User: The target is a DUF3240 domain-containing protein from Alphaproteobacteria: MMRLALSPAAAGLLRALLARANVNRDRVLLTEFRSTDWQSLTFVGERHSFALRISGPDAGAVEADLTRELSEAEFHIPGHLVADIAVRDEPRRDADGSIWLEIEALTVATD

The starting design is an 89-residue minibinder: SPEEEELERIEEEVIRTLEEAGVDEEVIESIREVRGARDPLSQMLRRELLYFLQDVLRRTGGRPDTEEGELAVRFARRFLAHIIRRMRQ

Predicted structure:
């Protein structure tokens, strides 16, 4: 099911992702998102895709803060566990220095 | 109990399959560590994870190098860390 608004899991994950940029989170724009239902034998959850644009003269440093060891990063989202998360493809840089990246994740309900 | 005995057999099957597939020993050691879960939530999470892993590994032919198998291993790593953290609180 395609969602028109951020689900609780997606919103919590996005907030935690943006927190990794700390004081520079205003440089990070969510340009597109998609969340679809996912399930397995014993888990139910959602698969997410976030398209992000990072602006400003130090976009590379902000991108590094967002993505540093992302696959092993710990997230605390009440009621949800991040089962998988990664940057999809190599980030792309525009002529103005902006960086585009896509983060894909799988979250599962834990309660 | 019969349920715990079945879980132990499932655990042995999962561990053997992951070892034969060359999965990082840290994951396998974590599976053994969560066996000691005493709180009901951690015990439930362990059970759900073991059934999940058994299902995926049987369907992939014991080869976690498929896309689904690789996801299952990454999921297990994160989920086991979550369970272990709960056990230590």

Where do they meet?

Expert: Binder helix 3 lies against the target loop from Ser40 to Phe43. Helix 4 covers target strand residues, including Leu81, Ala83 and Asp84, and reaches the target stretch from Leu70 to Glu74. All structures and outcomes here are computed, not measured.

User: What happens with isoleucine in place of Phe52, valine in place of Phe75 and alanine in place of Arg78?

Expert: This variant comes out far behind the start in the prediction. Both phenylalanines originally touch target Phe43, while Arg78 hydrogen-bonds to the target backbone at Leu70, Ser71 and Ala73. With all three shortened, no reliable pose emerges, and their effects cannot be separated.

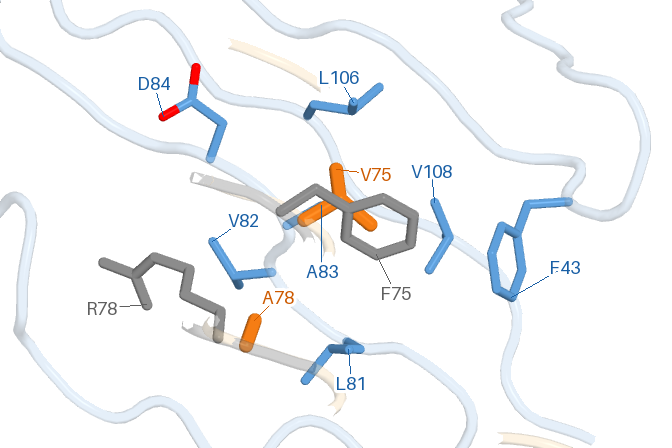
Alanine in place of Arg78 and valine in place of Phe75, overlaid on the earlier pose near target Phe43 and Ala83, with old side chains gray, new ones orange and target residues blue. These views use one predicted model apiece and draw its polar contacts as dashes; the text follows the consensus of the predictions, so the two can differ.

User: And tyrosine in place of Glu48, lysine in place of Phe52 and threonine in place of Arg78?

Expert: The predicted effect is negative. Glu48 and Phe52 normally rest on the target loop around Phe43, and threonine lacks the reach of Arg78. Any of these changes could matter, since the variant's placement is uncertain.

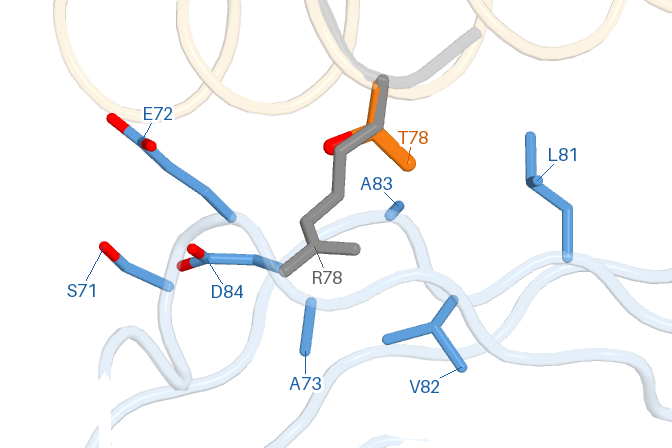
Threonine in place of Arg78, overlaid on the earlier pose near target Ser71 and Ala73.

User: What about threonine in place of Phe52 alone?

Expert: It is expected to reduce affinity sharply. The ring lies against target Ser40 and Phe43, and without it the binder has no dependable pose. A small polar side chain probably cannot cover that patch.

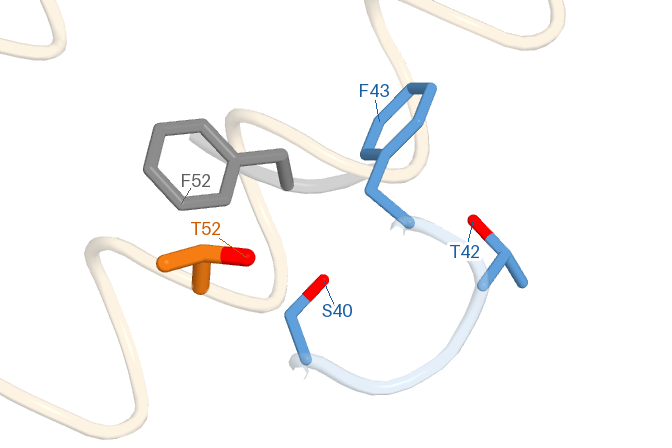
Threonine in place of Phe52, beside target Ser40 and Phe43.

User: How does isoleucine in place of Phe79 fare?

Expert: It comes out far ahead in the prediction and becomes the incumbent. This helix 4 position keeps target Leu81 but gives up Phe43. Binder Phe75 gains target Trp38 and Leu106, while binder Leu71 loses Leu106. The smaller hydrophobic side chain may let the helix settle more snugly.

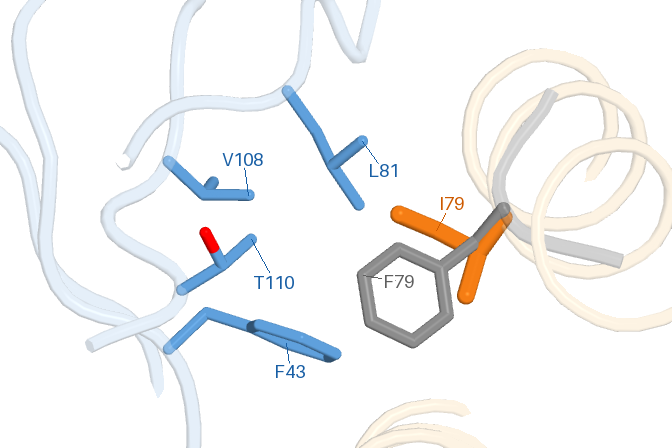
Isoleucine in place of Phe79, near target Phe43 and Leu81.

User: With Ile79 kept, what does tyrosine in place of Phe75 do?

Expert: It is predicted to be very harmful. Phe75 sits among target Trp38, Phe43, Ala83, Leu106 and Val108. Tyrosine yields no trustworthy pose, perhaps because this nonpolar pocket offers its hydroxyl neither room nor a partner.

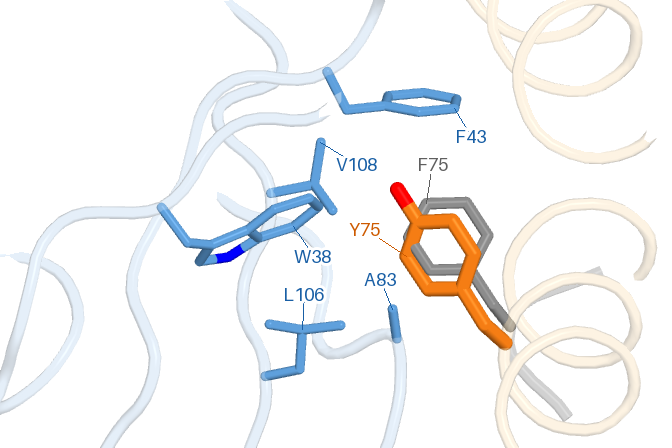
Tyrosine in place of Phe75, among target Trp38, Ala83 and Leu106.

User: And methionine in place of His82?

Expert: The predicted effect is strongly negative. Either residue touches target Leu81, but binder Arg85 stops packing against target Glu74. A ring may suit this position better than a flexible chain, though the contacts hardly explain so large a drop.

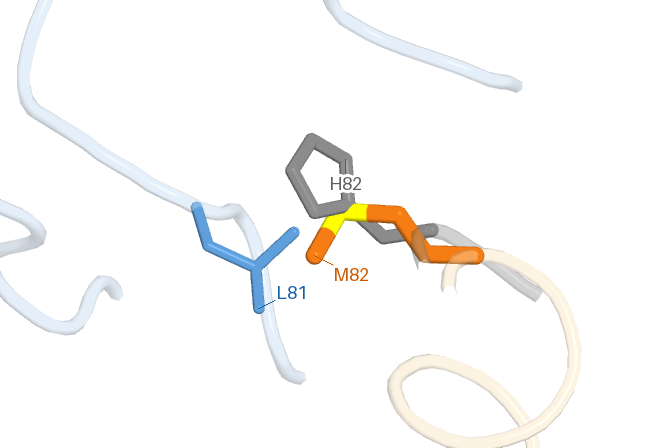
Methionine in place of His82, beside target Leu81.

User: What about methionine in place of Arg78?

Expert: That is expected to reduce affinity greatly. Methionine preserves the packing against target Val82 and Ala83 but cannot donate hydrogen bonds to the backbone of Leu70, Ser71 and Ala73. This suggests that arginine's value lies in its polar tip.

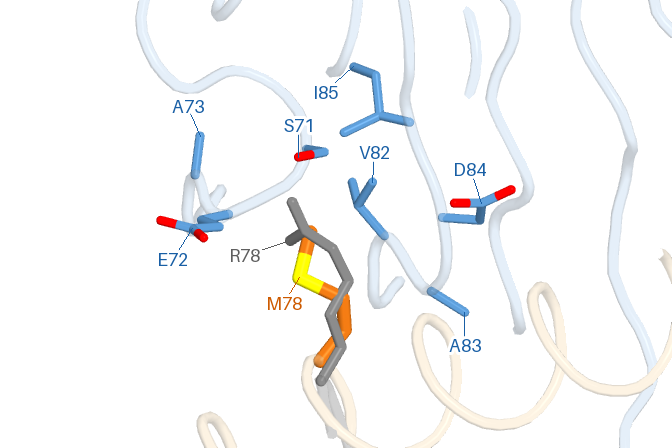
Methionine in place of Arg78, near target Ser71, Ala73 and Ala83.

User: What of alanine in place of Asp55, proline in place of Leu71 and tryptophan in place of Arg74?

Expert: The variant falls far behind in the prediction. In the incumbent, Asp55 touches target Leu41, while Leu71 and Arg74 meet target Asp84. No clear pose remains. Proline may distort helix 4 and tryptophan cannot form a salt bridge, but neither effect is isolated here.

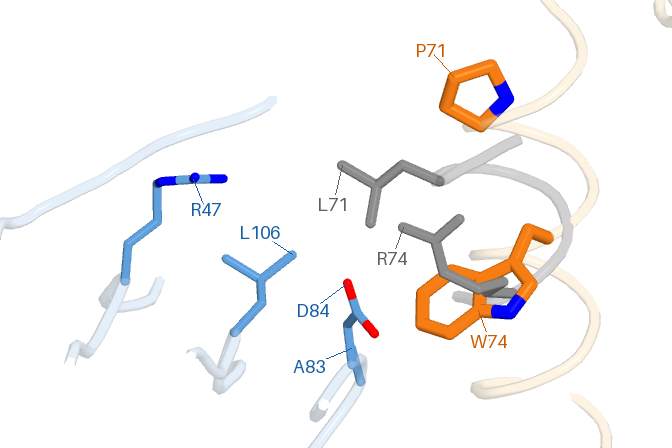
Tryptophan in place of Arg74 and proline in place of Leu71, near target Arg47 and Asp84.

User: And just phenylalanine in place of Arg74?

Expert: It is predicted to be very harmful. Arg74 forms a salt bridge with target Asp84, and the variant cannot be placed with confidence. An uncharged ring presumably leaves that carboxylate without its partner.

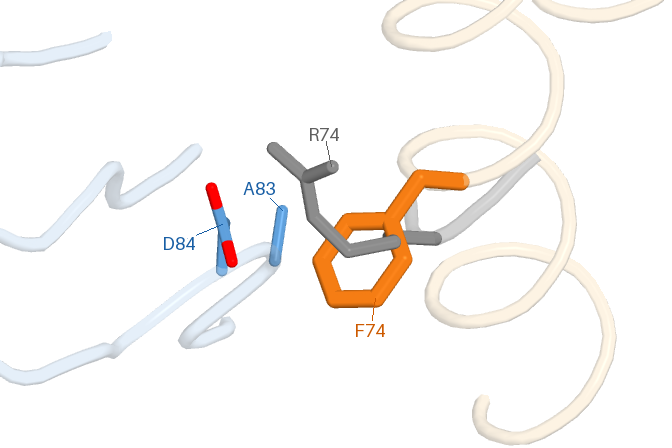
Phenylalanine in place of Arg74, beside target Ala83 and Asp84.

User: How about aspartate in place of Glu48, phenylalanine in place of Leu49 and tyrosine in place of Phe75?

Expert: The predicted effect is strongly negative. Beforehand, Glu48 holds target Thr42, Leu49 only grazes target Phe43, and Phe75 fills the pocket. Afterwards the pose is unresolved. Tyrosine is already unfavorable alone, so this says little about the other two mutations.

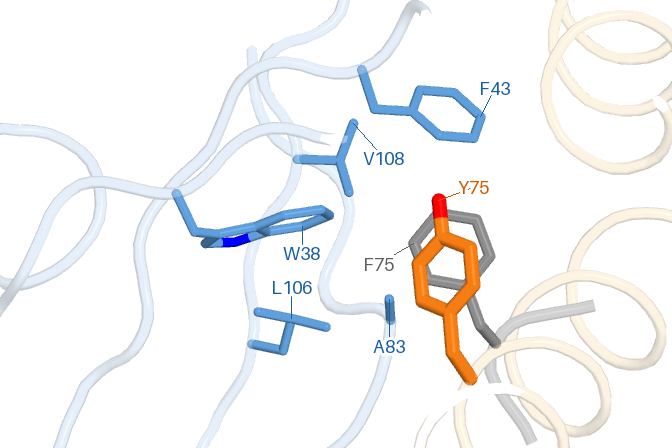
Tyrosine in place of Phe75, near target Trp38, Phe43 and Val108.

User: What does asparagine in place of Glu48 do?

Expert: It is expected to enhance affinity, and this variant becomes the incumbent. Asn48 retains the hydrogen bond from its own backbone to target Thr42 and still rests against Thr42 and Phe43. It adds a bond to the backbone of Thr42, plausibly because an amide can donate hydrogen where a carboxylate cannot.

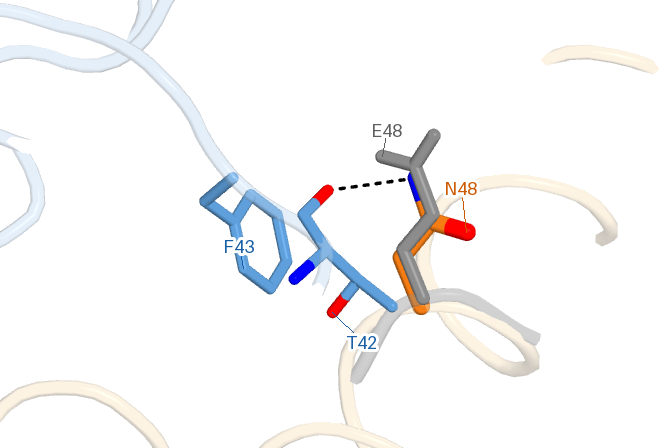
Asparagine in place of Glu48, beside target Thr42 and Phe43.

User: Keeping Asn48 and Ile79, what about alanine in place of Phe52?

Expert: It comes out far behind in the prediction. A methyl group replaces the ring covering target Ser40 and Phe43, and no convincing pose results. As with threonine, the likely cause is lost aromatic bulk.

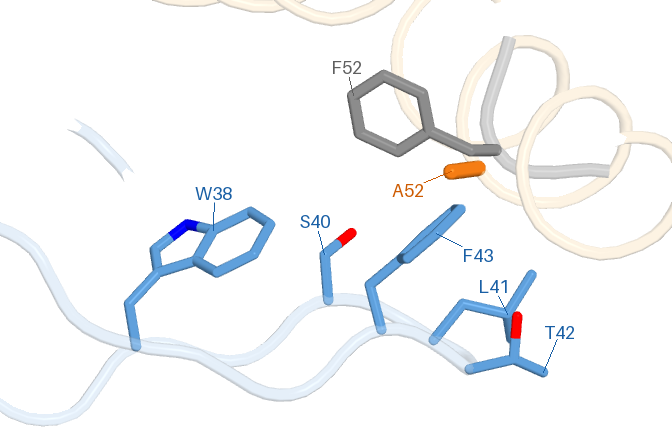
Alanine in place of Phe52, near target Ser40 and Phe43.

User: And threonine in place of Asn48, arginine in place of Asp55 and proline in place of Arg78?

Expert: Together they are predicted to be very harmful. They replace the amide at target Thr42, reverse a charge beside target Leu41 and remove arginine's bonds to the target backbone. Proline may also bend helix 4. The pose is uncertain, as is each mutation's share.

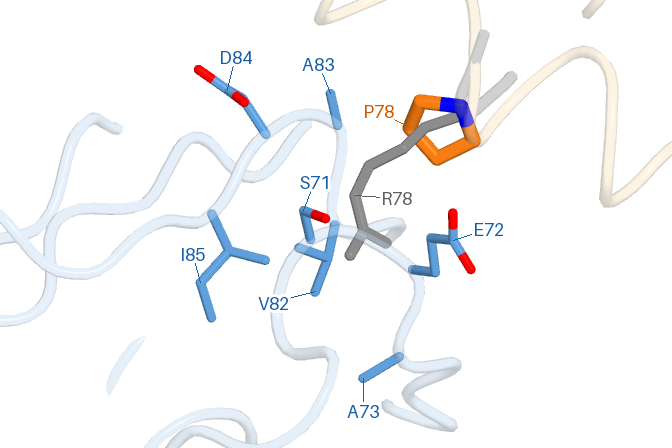
Proline in place of Arg78, overlaid on the earlier pose near target Ser71 and Ala73.

User: What happens with tryptophan in place of Asn48?

Expert: Affinity is expected to drop steeply. Asparagine fits against target Thr42 and Phe43, whereas tryptophan gives no reliable placement. Its bulky ring probably crowds the loop and cannot reproduce the amide's hydrogen bond.

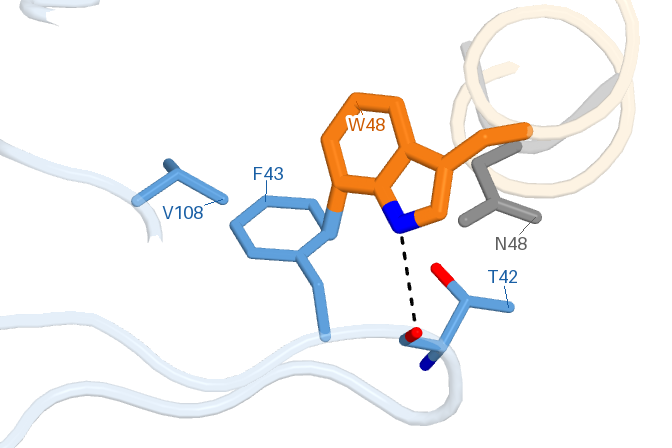
Tryptophan in place of Asn48, near target Thr42 and Phe43.

User: What about arginine in place of Glu33, methionine in place of Phe75 and tyrosine in place of His82?

Expert: The predicted effect is positive, and all three join the incumbent. Met75 keeps target Trp38, Ala83 and Leu106 but loses Phe43 and Val108. Binder Ile79 picks up target Phe43, and binder Arg74 adds packing against target Asp84. Tyr82 touches target Leu81 as histidine does, while position 33, in helix 2, makes no lasting target contact with either residue. The gain may reflect repacking along helix 4, but no single mutation can be credited.

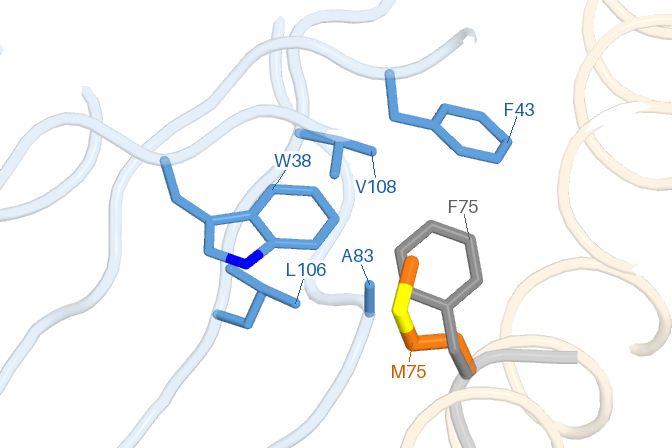
Methionine in place of Phe75, among target Trp38, Ala83 and Leu106.

User: From there, what of valine in place of Leu71, lysine in place of Arg74 and leucine in place of Met75?

Expert: This variant lands far behind in the prediction. Val71 leaves target Asp84 and only brushes Arg47 and Leu106, although Lys74 keeps the salt bridge. Leu75 trades target Trp38 and Leu106 for Phe43 and Val108. Elsewhere, binder Arg78 swaps a backbone partner, target Leu70, for Val82. Binder Leu49 gains target Phe43, but binder Leu41 and Arg85 lose packing against target Thr110 and Glu74, respectively. Conservative mutations together seem able to shift the whole interface.

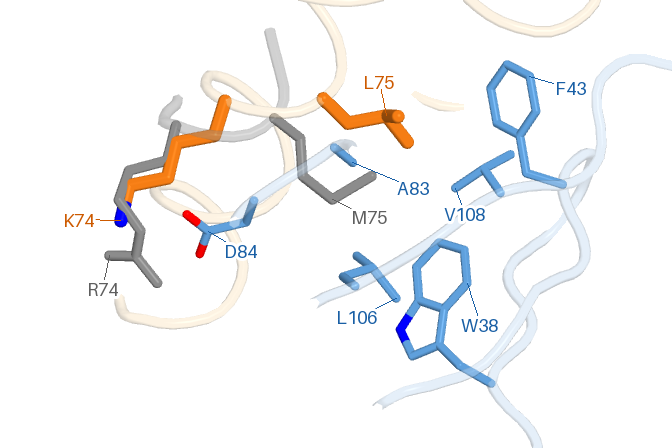
Leucine in place of Met75 and lysine in place of Arg74, near target Trp38, Phe43 and Asp84.

User: And arginine in place of the binder's Gln43?

Expert: It comes out about level in the prediction, so the incumbent stays. Neither residue at this helix 3 position steadily touches the target. Binder Met44 gains contact with target Thr110, and binder Arg78 bonds to the backbone of target Val82, without evident benefit.

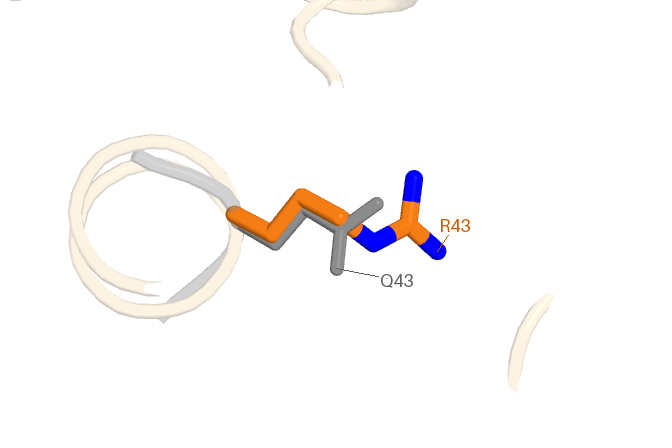
Arginine in place of Gln43, with no target residue close enough to draw.

User: Which design is best overall, and what does this target want?

Expert: The best carries Arg33, Asn48, Met75, Ile79 and Tyr82, and comes out far ahead of the start in the prediction: SPEEEELERIEEEVIRTLEEAGVDEEVIESIRRVRGARDPLSQMLRRNLLYFLQDVLRRTGGRPDTEEGELAVRMARRILAYIIRRMRQ

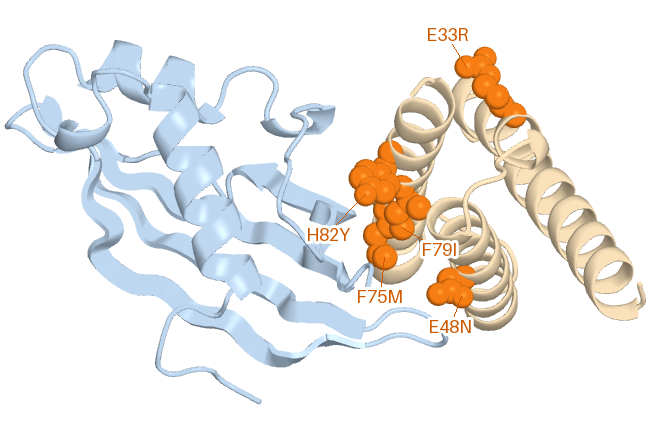
The final complex, with the target pale blue, the binder pale orange and side chains that differ from the start as orange spheres.

On binder helix 3, the predictions favor a small amide at 48 to bond with target Thr42, and phenylalanine at 52 against target Ser40 and Phe43. On helix 4, they favor arginine at 74 for target Asp84, and arginine at 78 for the target backbone at Leu70, Ser71 and Ala73.

The preferred packing comes from methionine or phenylalanine at 75, in the pocket by target Trp38, with isoleucine at 79 and a ring at 82 over target Leu81. Support for Met75 and Tyr82 comes only in combination with Arg33.

The predictions argue against shrinking Phe52, stripping the charge from Arg74 or Arg78, and placing tryptophan at 48, tyrosine at 75 or methionine at 82. Proline in helix 4 also looks unfavorable, though it appears only alongside other mutations.